Substitutions in a minibinder against riboflavin synthase

The target was riboflavin synthase from Candidatus Marsarchaeota group 2.

Target sequence: MFGEQPSPFAEHKRKHHLWSRCEALFTGLVEQLARVEGVEREGESLLLLIQTTKPLRNLRLGESISLNGACLTVVSVDGGKPRFELTPETIRRTCLSDLKTGDYVNVERSLRVGGRLGGHLVTGHVDCVGEIVSKEHHGKSAEMWVKIPTRLTPMMVEKGSIAVDGVSLTIVEIKRNAFSVWLIPHTLRNTTLGFKLPRDRVNIEVDIIAKYLKRFYYSTRGVSAHEPFGGSR

Starting minibinder: SMLARFIALARRLPRRQNEPATLDDMRELLRFLQSAAAQIERQLRRGGGDAQSRAARRTLAEYREQIRILRRIIAERERQQ

Structure prediction before any mutation:
Amino acid sequence: MFGEQPSPFAEHKRKHHLWSRCEALFTGLVEQLARVEGVEREGESLLLLIQTTKPLRNLRLGESISLNGACLTVVSVDGGKPRFELTPETIRRTCLSDLKTGDYVNVERSLRVGGRLGGHLVTGHVDCVGEIVSKEHHGKSAEMWVKIPTRLTPMMVEKGSIAVDGVSLTIVEIKRNAFSVWLIPHTLRNTTLGFKLPRDRVNIEVDIIAKYLKRFYYSTRGVSAHEPFGGSR
Amino acid sequence: SMLARFIALARRLPRRQNEPATLDDMRELLRFLQSAAAQIERQLRRGGGDAQSRAARRTLAEYREQIRILRRIIAERERQQ
């Protein structure tokens, strides 16, 4: 999605292009909530300083880490606290620019060779910003509805996967411009989805495998892109 | 590695959305899904019935469904060849 082809002017953005090269994948199993320690403007970019609750062992400059489902690169470390740059592209595609000092974010380090597979494959390349429409508690669980652009719901299937703020969730119901998920107590206690409320914004990434299957299916069969895919079979 | 090949595929497919997906792309995704499913199966044989194992079983079921769908698409594409 980002930069589908190299620009002839890519040389003038070499510094930022290097940091935006994400060669990592994630699972959508959030590892911790971390606190935003500082937000600082640097030109058209923002710098986020993050204080984790659990130490990041062997943290390295250039490492890819998911913050609320967005793949970001560690640009410096200050007293064990990683700092990240939000490029103008990241600001446009995510709701990360909403973050203020004192806010909490979902953190997941990139998937390692031999690492546990769970959740689903999450790239950290956010597809859109969604808006929470409703969040209804049922005991210690909740049903949450999220509004998204209508161009994305055809890429989704009921019982399929979606990442919301980097949290891998199972889709319950899909409407033309919205979808619902069920939030279990663990998710409510350990992620941003426990404290985000209606009208709050979330980062959305549709399942990349579903995107590929949809593309392959329609290109092979010549059927309408509006035809339901996968979920009704 | 399998992960590196999937990352390369993930970068290539969005860039080429104006071009037909190739049979090689489909087969590469199939190999990735089969390898990922096999890895989850090995994880489950070592693990128990905790919450993490239930999440992994959900993921495995989803990959198996995706594999089934992709095999059908590949077979249809091969018949069109």

All structures and binding outcomes described here came from computation, not experiment.

Round 1 tried L33V/Y63F/I73S. Binder L33 had rested on target I209 and I73 on target F216 and Y217, while Y63 only grazed the surface. The predicted effect was negative. F63 gained packing on target L121, but V33 nearly lost I209 and S73 lost Y217, so shortening two hydrophobic side chains probably cost more than F63 returned.

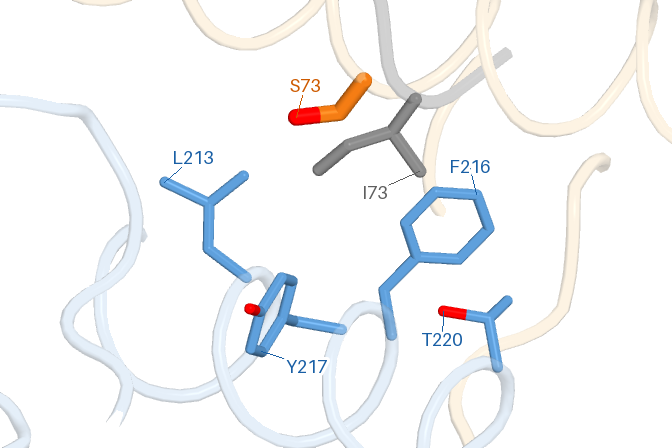
I73S near target L213, F216 and Y217, with the old side chain gray, the new one orange and target residues blue. Only one of the repeated predictions is pictured each time, with dashes for its possible hydrogen bonds; a bond that most other predictions lack is treated as absent in the text.

Round 2 applied I7L/A51P/E62T to the starting design. I7 had lain against target E23 and L25, A51 had no steady contact, and E62 hydrogen-bonded to target S161 close to the acidic D207. The variant ranked higher and became the parent. L7 and T62 touched the target only lightly and P51 stayed clear, but binder Q66 gained a hydrogen bond to D207. Relief of charge repulsion was a plausible reason, though E62T was never tested alone.

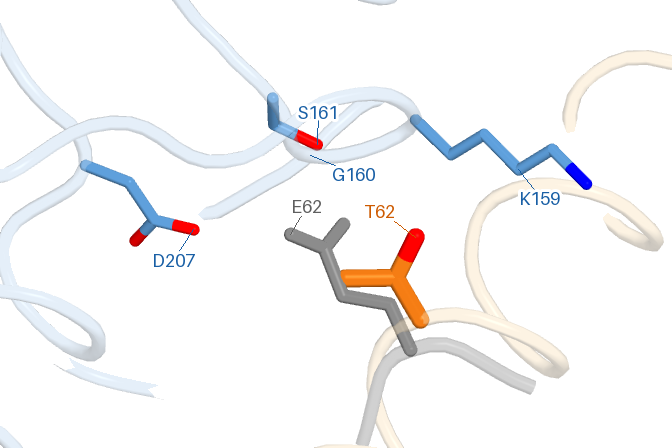
E62T beside target K159, S161 and D207.

In round 3, Q43R replaced a glutamine bonded to the backbone of target L117. It was predicted to be neutral and was not kept. Arginine preserved that bond and packed against target R116, where like charges may have cancelled the benefit.

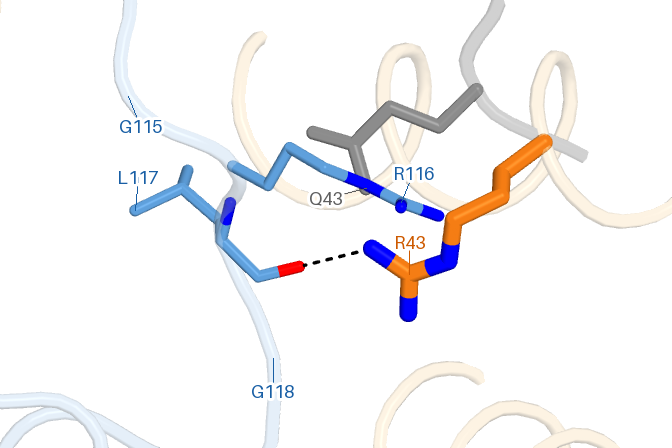
Q43R beside target R116 and L117.

Round 4 tested I73F, enlarging the residue that sat on target F216 and Y217. Predicted affinity decreased. Phenylalanine reached the same pair, but the binder shifted and its L13, D25 and L29 came off F216, suggesting that the ring fitted only at the expense of other packing.

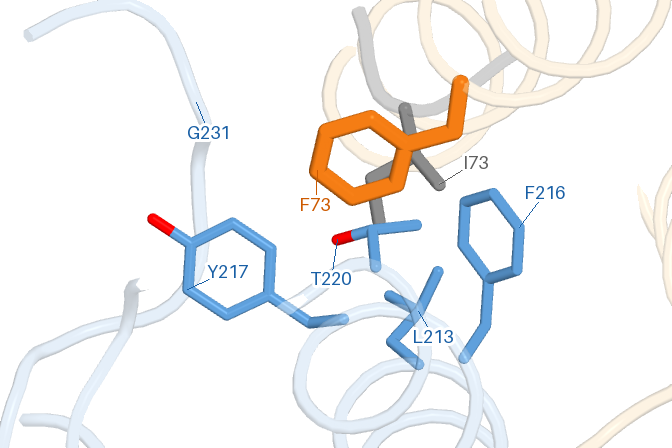
I73F among target L213, F216, Y217 and T220.

Round 5 introduced A10H where alanine had just brushed target Y212. Predicted affinity increased, and the substitution was carried forward. Histidine packed on target I208 and hydrogen-bonded to Y212 through both side chain and backbone, while binder L13 gained packing on target R215. A polar ring apparently suited this underfilled site, offering both a flat face and a partner for the tyrosine.

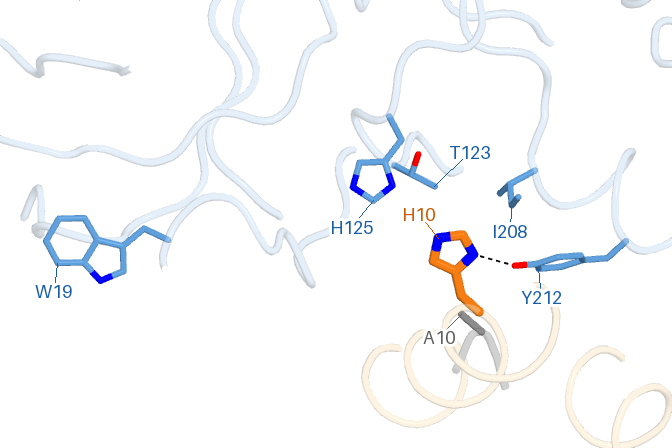
A10H near target H125, I208 and Y212.

In round 6, L13Y changed a leucine that lay across target Y212, R215 and F216, its backbone bonded to R215. The design ranked lower than the parent. Tyrosine still touched Y212 and R215 but lost F216 and the backbone bond, perhaps being too long and rigid to settle in the same place.

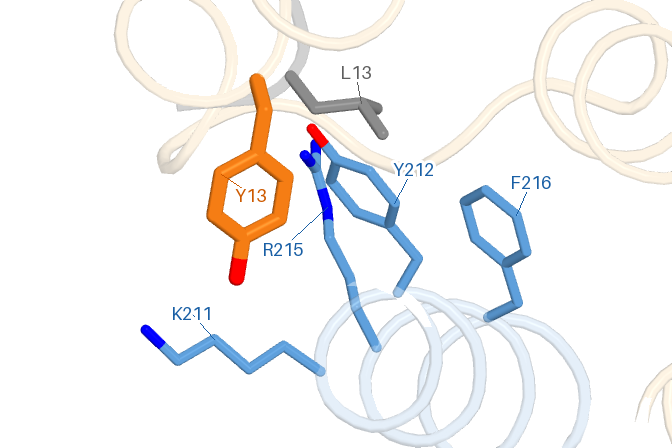
L13Y against target Y212, R215 and F216.

Round 7 combined F6L/L13P/I73L. F6 had contacted target L25, L121, I209 and Y212, while binder L13 and I73 both met target F216. The predicted effect was strongly negative. L73 retained its partners and added target T220, but L6 only skimmed target I208 and P13 left the interface. The smaller side chain at 6 and a helix-disrupting proline at 13 were the likelier culprits.

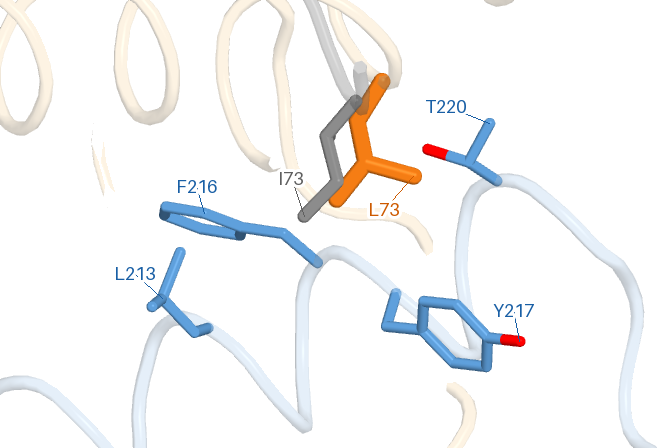
I73L beside target F216, Y217 and T220.

Round 8 made H10W/E76N/R77L. H10 had been bonded to target Y212, E76 packed on target T220, and R77 lightly touched it. This variant ranked far lower. Tryptophan spread over target T123, H125, I208 and Y212 without the hydrogen bonds, binder L13 lost its hold on target R215, and L77 took over T220 from position 76. The bulky indole may have unsettled the first helix, although its effect was not isolated.

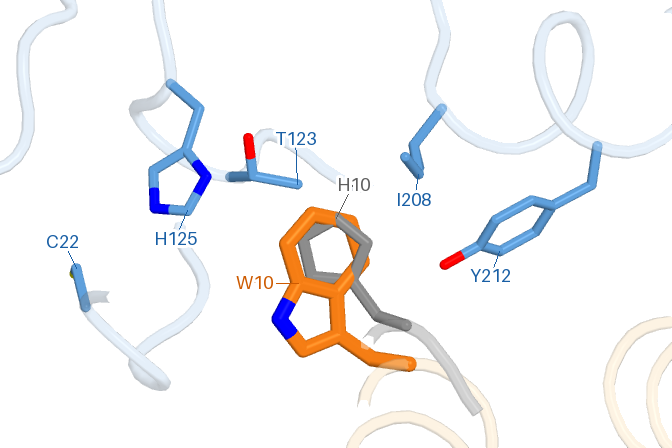
H10W among target T123, H125, I208 and Y212.

Round 9 brought P14E/Q17A/D25E. P14 had grazed target Y212 and R215, Q17 had grazed R215, and D25 had leaned on target F216. The combination was predicted to be beneficial and became the parent. E14 hydrogen-bonded to Y212, A17 remained peripheral, and E25 made no steady contact. The new bond, or removal of a helical proline, could explain the gain, but the credit belonged to the set.

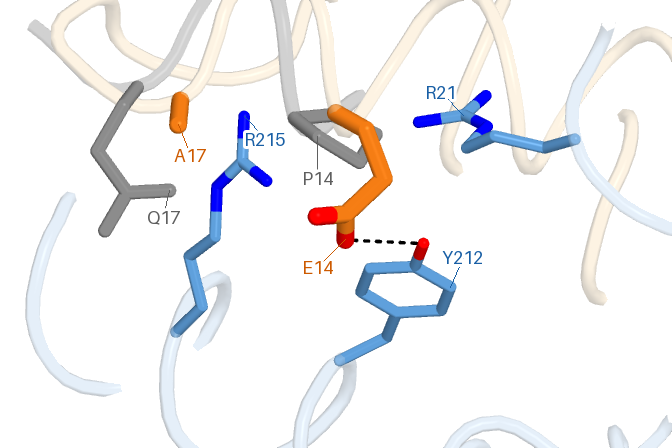
P14E and Q17A near target R21, Y212 and R215.

Round 10 tried L7R/H10M/E14D. In this parent L7 packed on target E23 and L25, and both H10 and E14 bonded to target Y212. Predicted affinity was essentially unchanged, and the parent stayed. Both bonds disappeared, but R7 bonded to the E23 backbone, M10 packed on L25 and Y212, and binder F6 regained Y212. These contacts seemingly made up the difference.

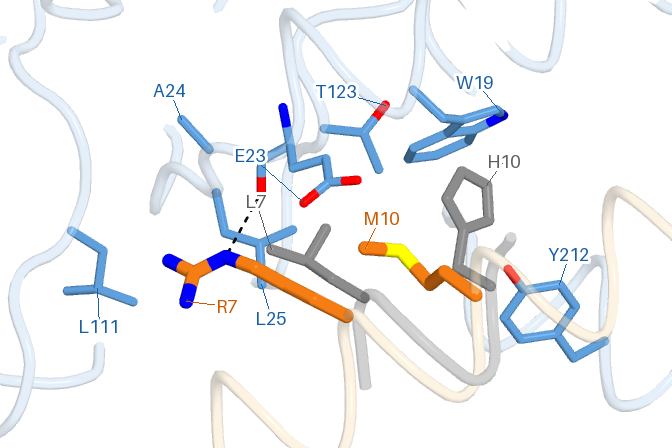
H10M and L7R near target E23, L25 and Y212.

In round 11 the substitutions were F6K/E19Y/Q43Y. F6 had covered target L25, L121 and I209, E19 had barely reached target R215, and Q43 had engaged target R116 and the L117 backbone. The result ranked lower. K6 kept only L121, and Y43 traded its hydrogen bond for packing on L117. A charge in the hydrophobic patch probably outweighed new links to R215 from the Y19 backbone and binder E25.

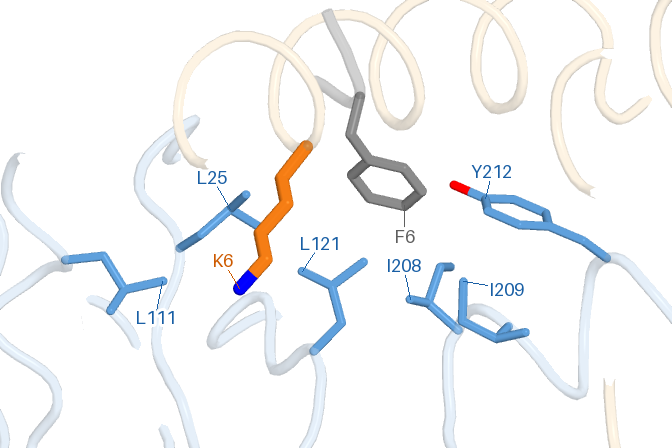
F6K among target L25, L121 and I209.

Round 12 tested Y63N, at a tyrosine in marginal contact with target L121. The predicted effect was neutral, and the parent was retained. Asparagine had no lasting contact, implying that the ring had contributed little.

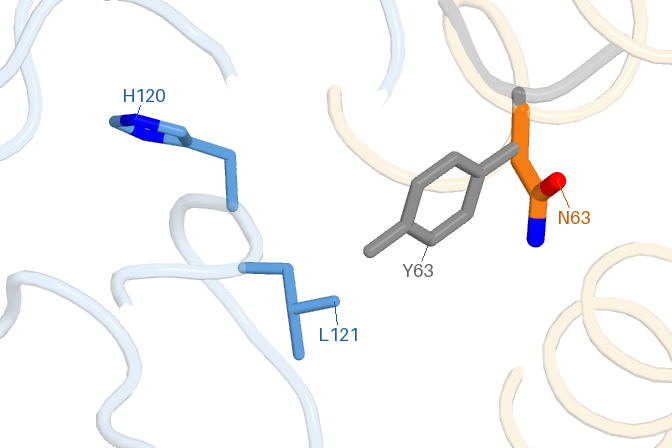
Y63N beside target H120 and L121.

Round 13 combined F6K/L29F/E76V. F6 had occupied its hydrophobic patch, L29 had rested on target F216, and E76 had brushed target S224. Predicted affinity decreased sharply. F29 added target I209 and Y212 and V76 met target T220, but K6 was left with a glancing contact to target L25. Losing F6 probably hurt again, possibly compounded by crowding at 29.

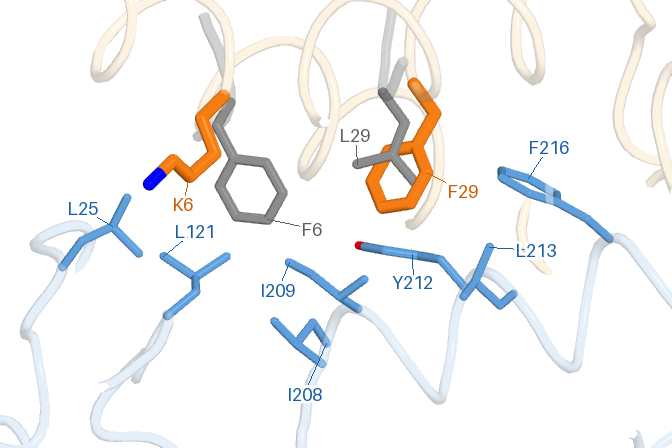
L29F and F6K near target L25, I209, Y212 and F216.

Round 14 made R11A/Q43A/Q66L. R11 had formed a salt bridge with target E23, Q43 had bonded to the target L117 backbone, and Q66 to target D207. The set was predicted to be deleterious. Neither alanine held any contact, and L66 kept its packing on target I209 and L213 without the bond. Any of these polar losses could have been responsible.

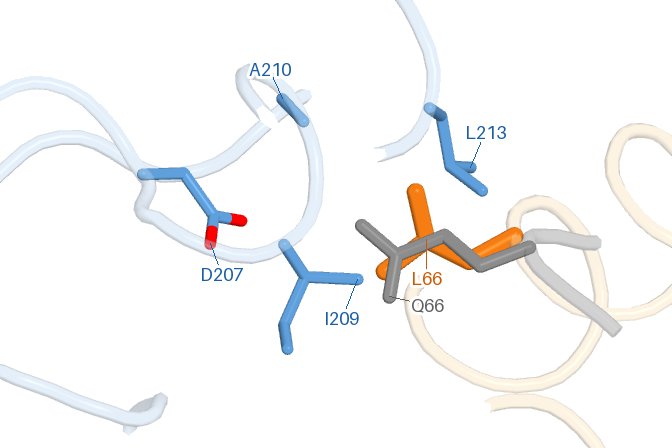
Q66L beside target D207, I209 and L213.

Round 15 introduced L7A/L29Y/E65F. L7 had lain on target E23 and L25, L29 on target F216, and E65 had skimmed target S232 and R233. The design ranked much lower. A7 lost most of its contact, F65 found no partner, and Y29 extended to target I209 and Y212, while binder F6 lost I209 and Q66 its bond to target D207. As in round 13, an aromatic at 29 may have crowded its neighbours, though neither round tested it alone.

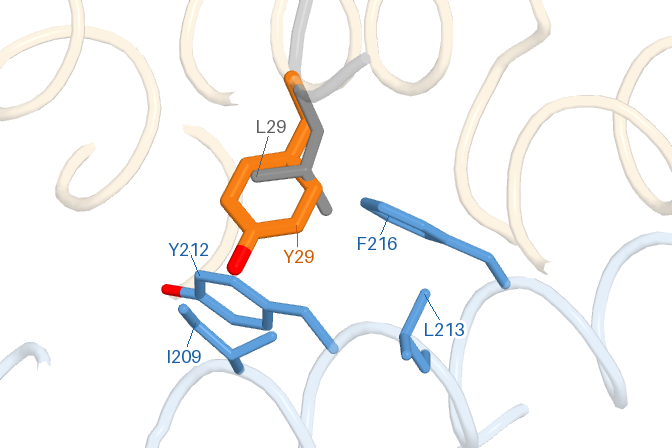
L29Y among target I209, Y212 and F216.

In round 16, Q39A removed a side chain that bonded to the backbone of target G115 and packed on target L117. It ranked about level with the parent and was not adopted. Alanine scarcely reached L117, so those contacts appeared dispensable.

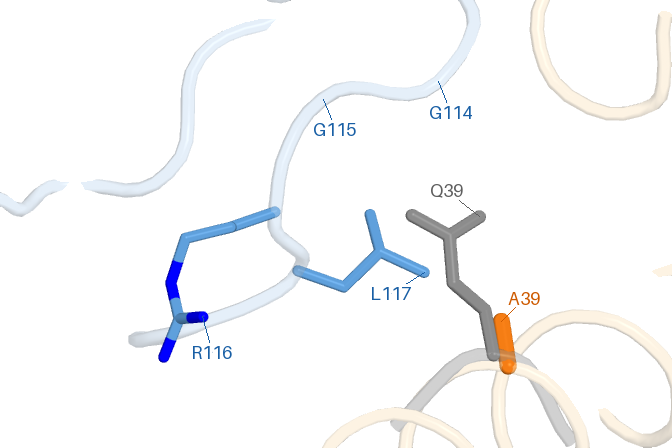
Q39A beside target G115 and L117.

Round 17 tried L7R/R58Y/Q66L. L7 had packed on target E23 and L25, R58 had grazed target T170, and Q66 had bonded to target D207. The predicted effect was negative. R7 kept L25 and bonded to the E23 backbone, Y58 made no steady contact, and L66 again lacked the D207 bond. That loss was a likely cause, but as in round 14, the bond from binder Q43 to target L117 went too.

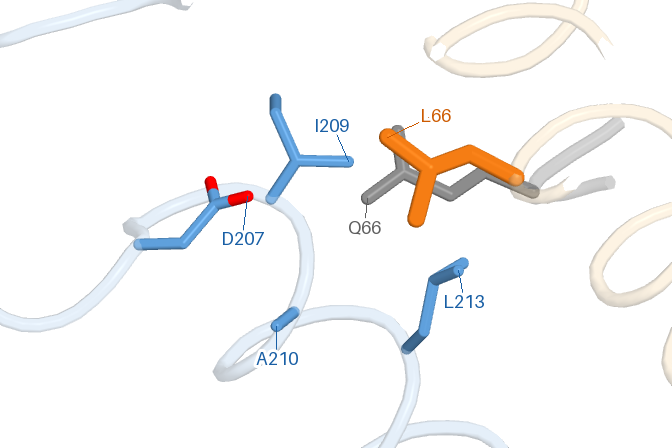
Q66L near target D207, I209, A210 and L213.

Round 18 made F6L/A36L/E65V. F6 had spanned target L25, L121 and I209, whereas A36 and E65 hardly met the target. Predicted affinity decreased. L6 held only L121, L36 remained marginal, V65 made no contact, and binder E14 lost its bond to target Y212. Leucine again seemed too small to replace the ring.

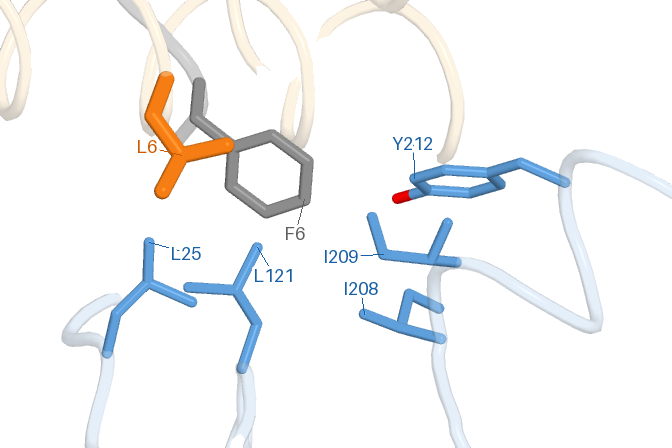
F6L among target L25, L121 and I209.

The best design overall was the parent from round 9, which carried I7L/A10H/P14E/Q17A/D25E/A51P/E62T. It ranked far higher than the start, with a confidently predicted interface.

Final sequence: SMLARFLALHRRLERRANEPATLDEMRELLRFLQSAAAQIERQLRRGGGDPQSRAARRTLATYREQIRILRRIIAERERQQ

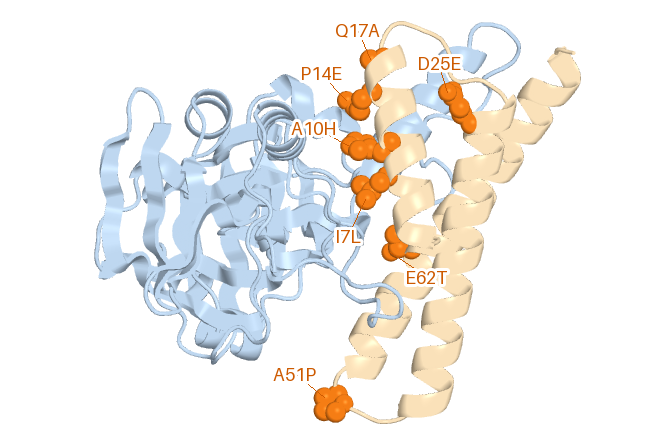
The final complex, with the target pale blue, the binder pale orange and side chains that differ from the start as orange spheres.

The predictions favored a binder that covered the hydrophobic face of the target helix from I208 to Y217, along with nearby L25 and L121, using closely fitted side chains. On the binder that meant phenylalanine at 6, leucine at 13, 29 and 33, and isoleucine at 73. Single substitutions supported the choices at 13 and 73, while the others rested on combined changes.

Around this core, the predictions favored binder H10 and E14 facing target Y212, although a variant with methionine packing at 10 did about as well. They also favored a small neutral residue at 62, glutamine at 66 to bond with target D207, and a hydrogen-bonding side chain at 43 for the target L117 backbone. Binder positions 39 and 63 tolerated smaller residues. The changes to avoid, on this computed evidence, were aromatics at 13, 29 or 73, tryptophan at 10, proline at 13, lysine or leucine at 6, shortening 33 and 73 together, and probably an acid beside target D207.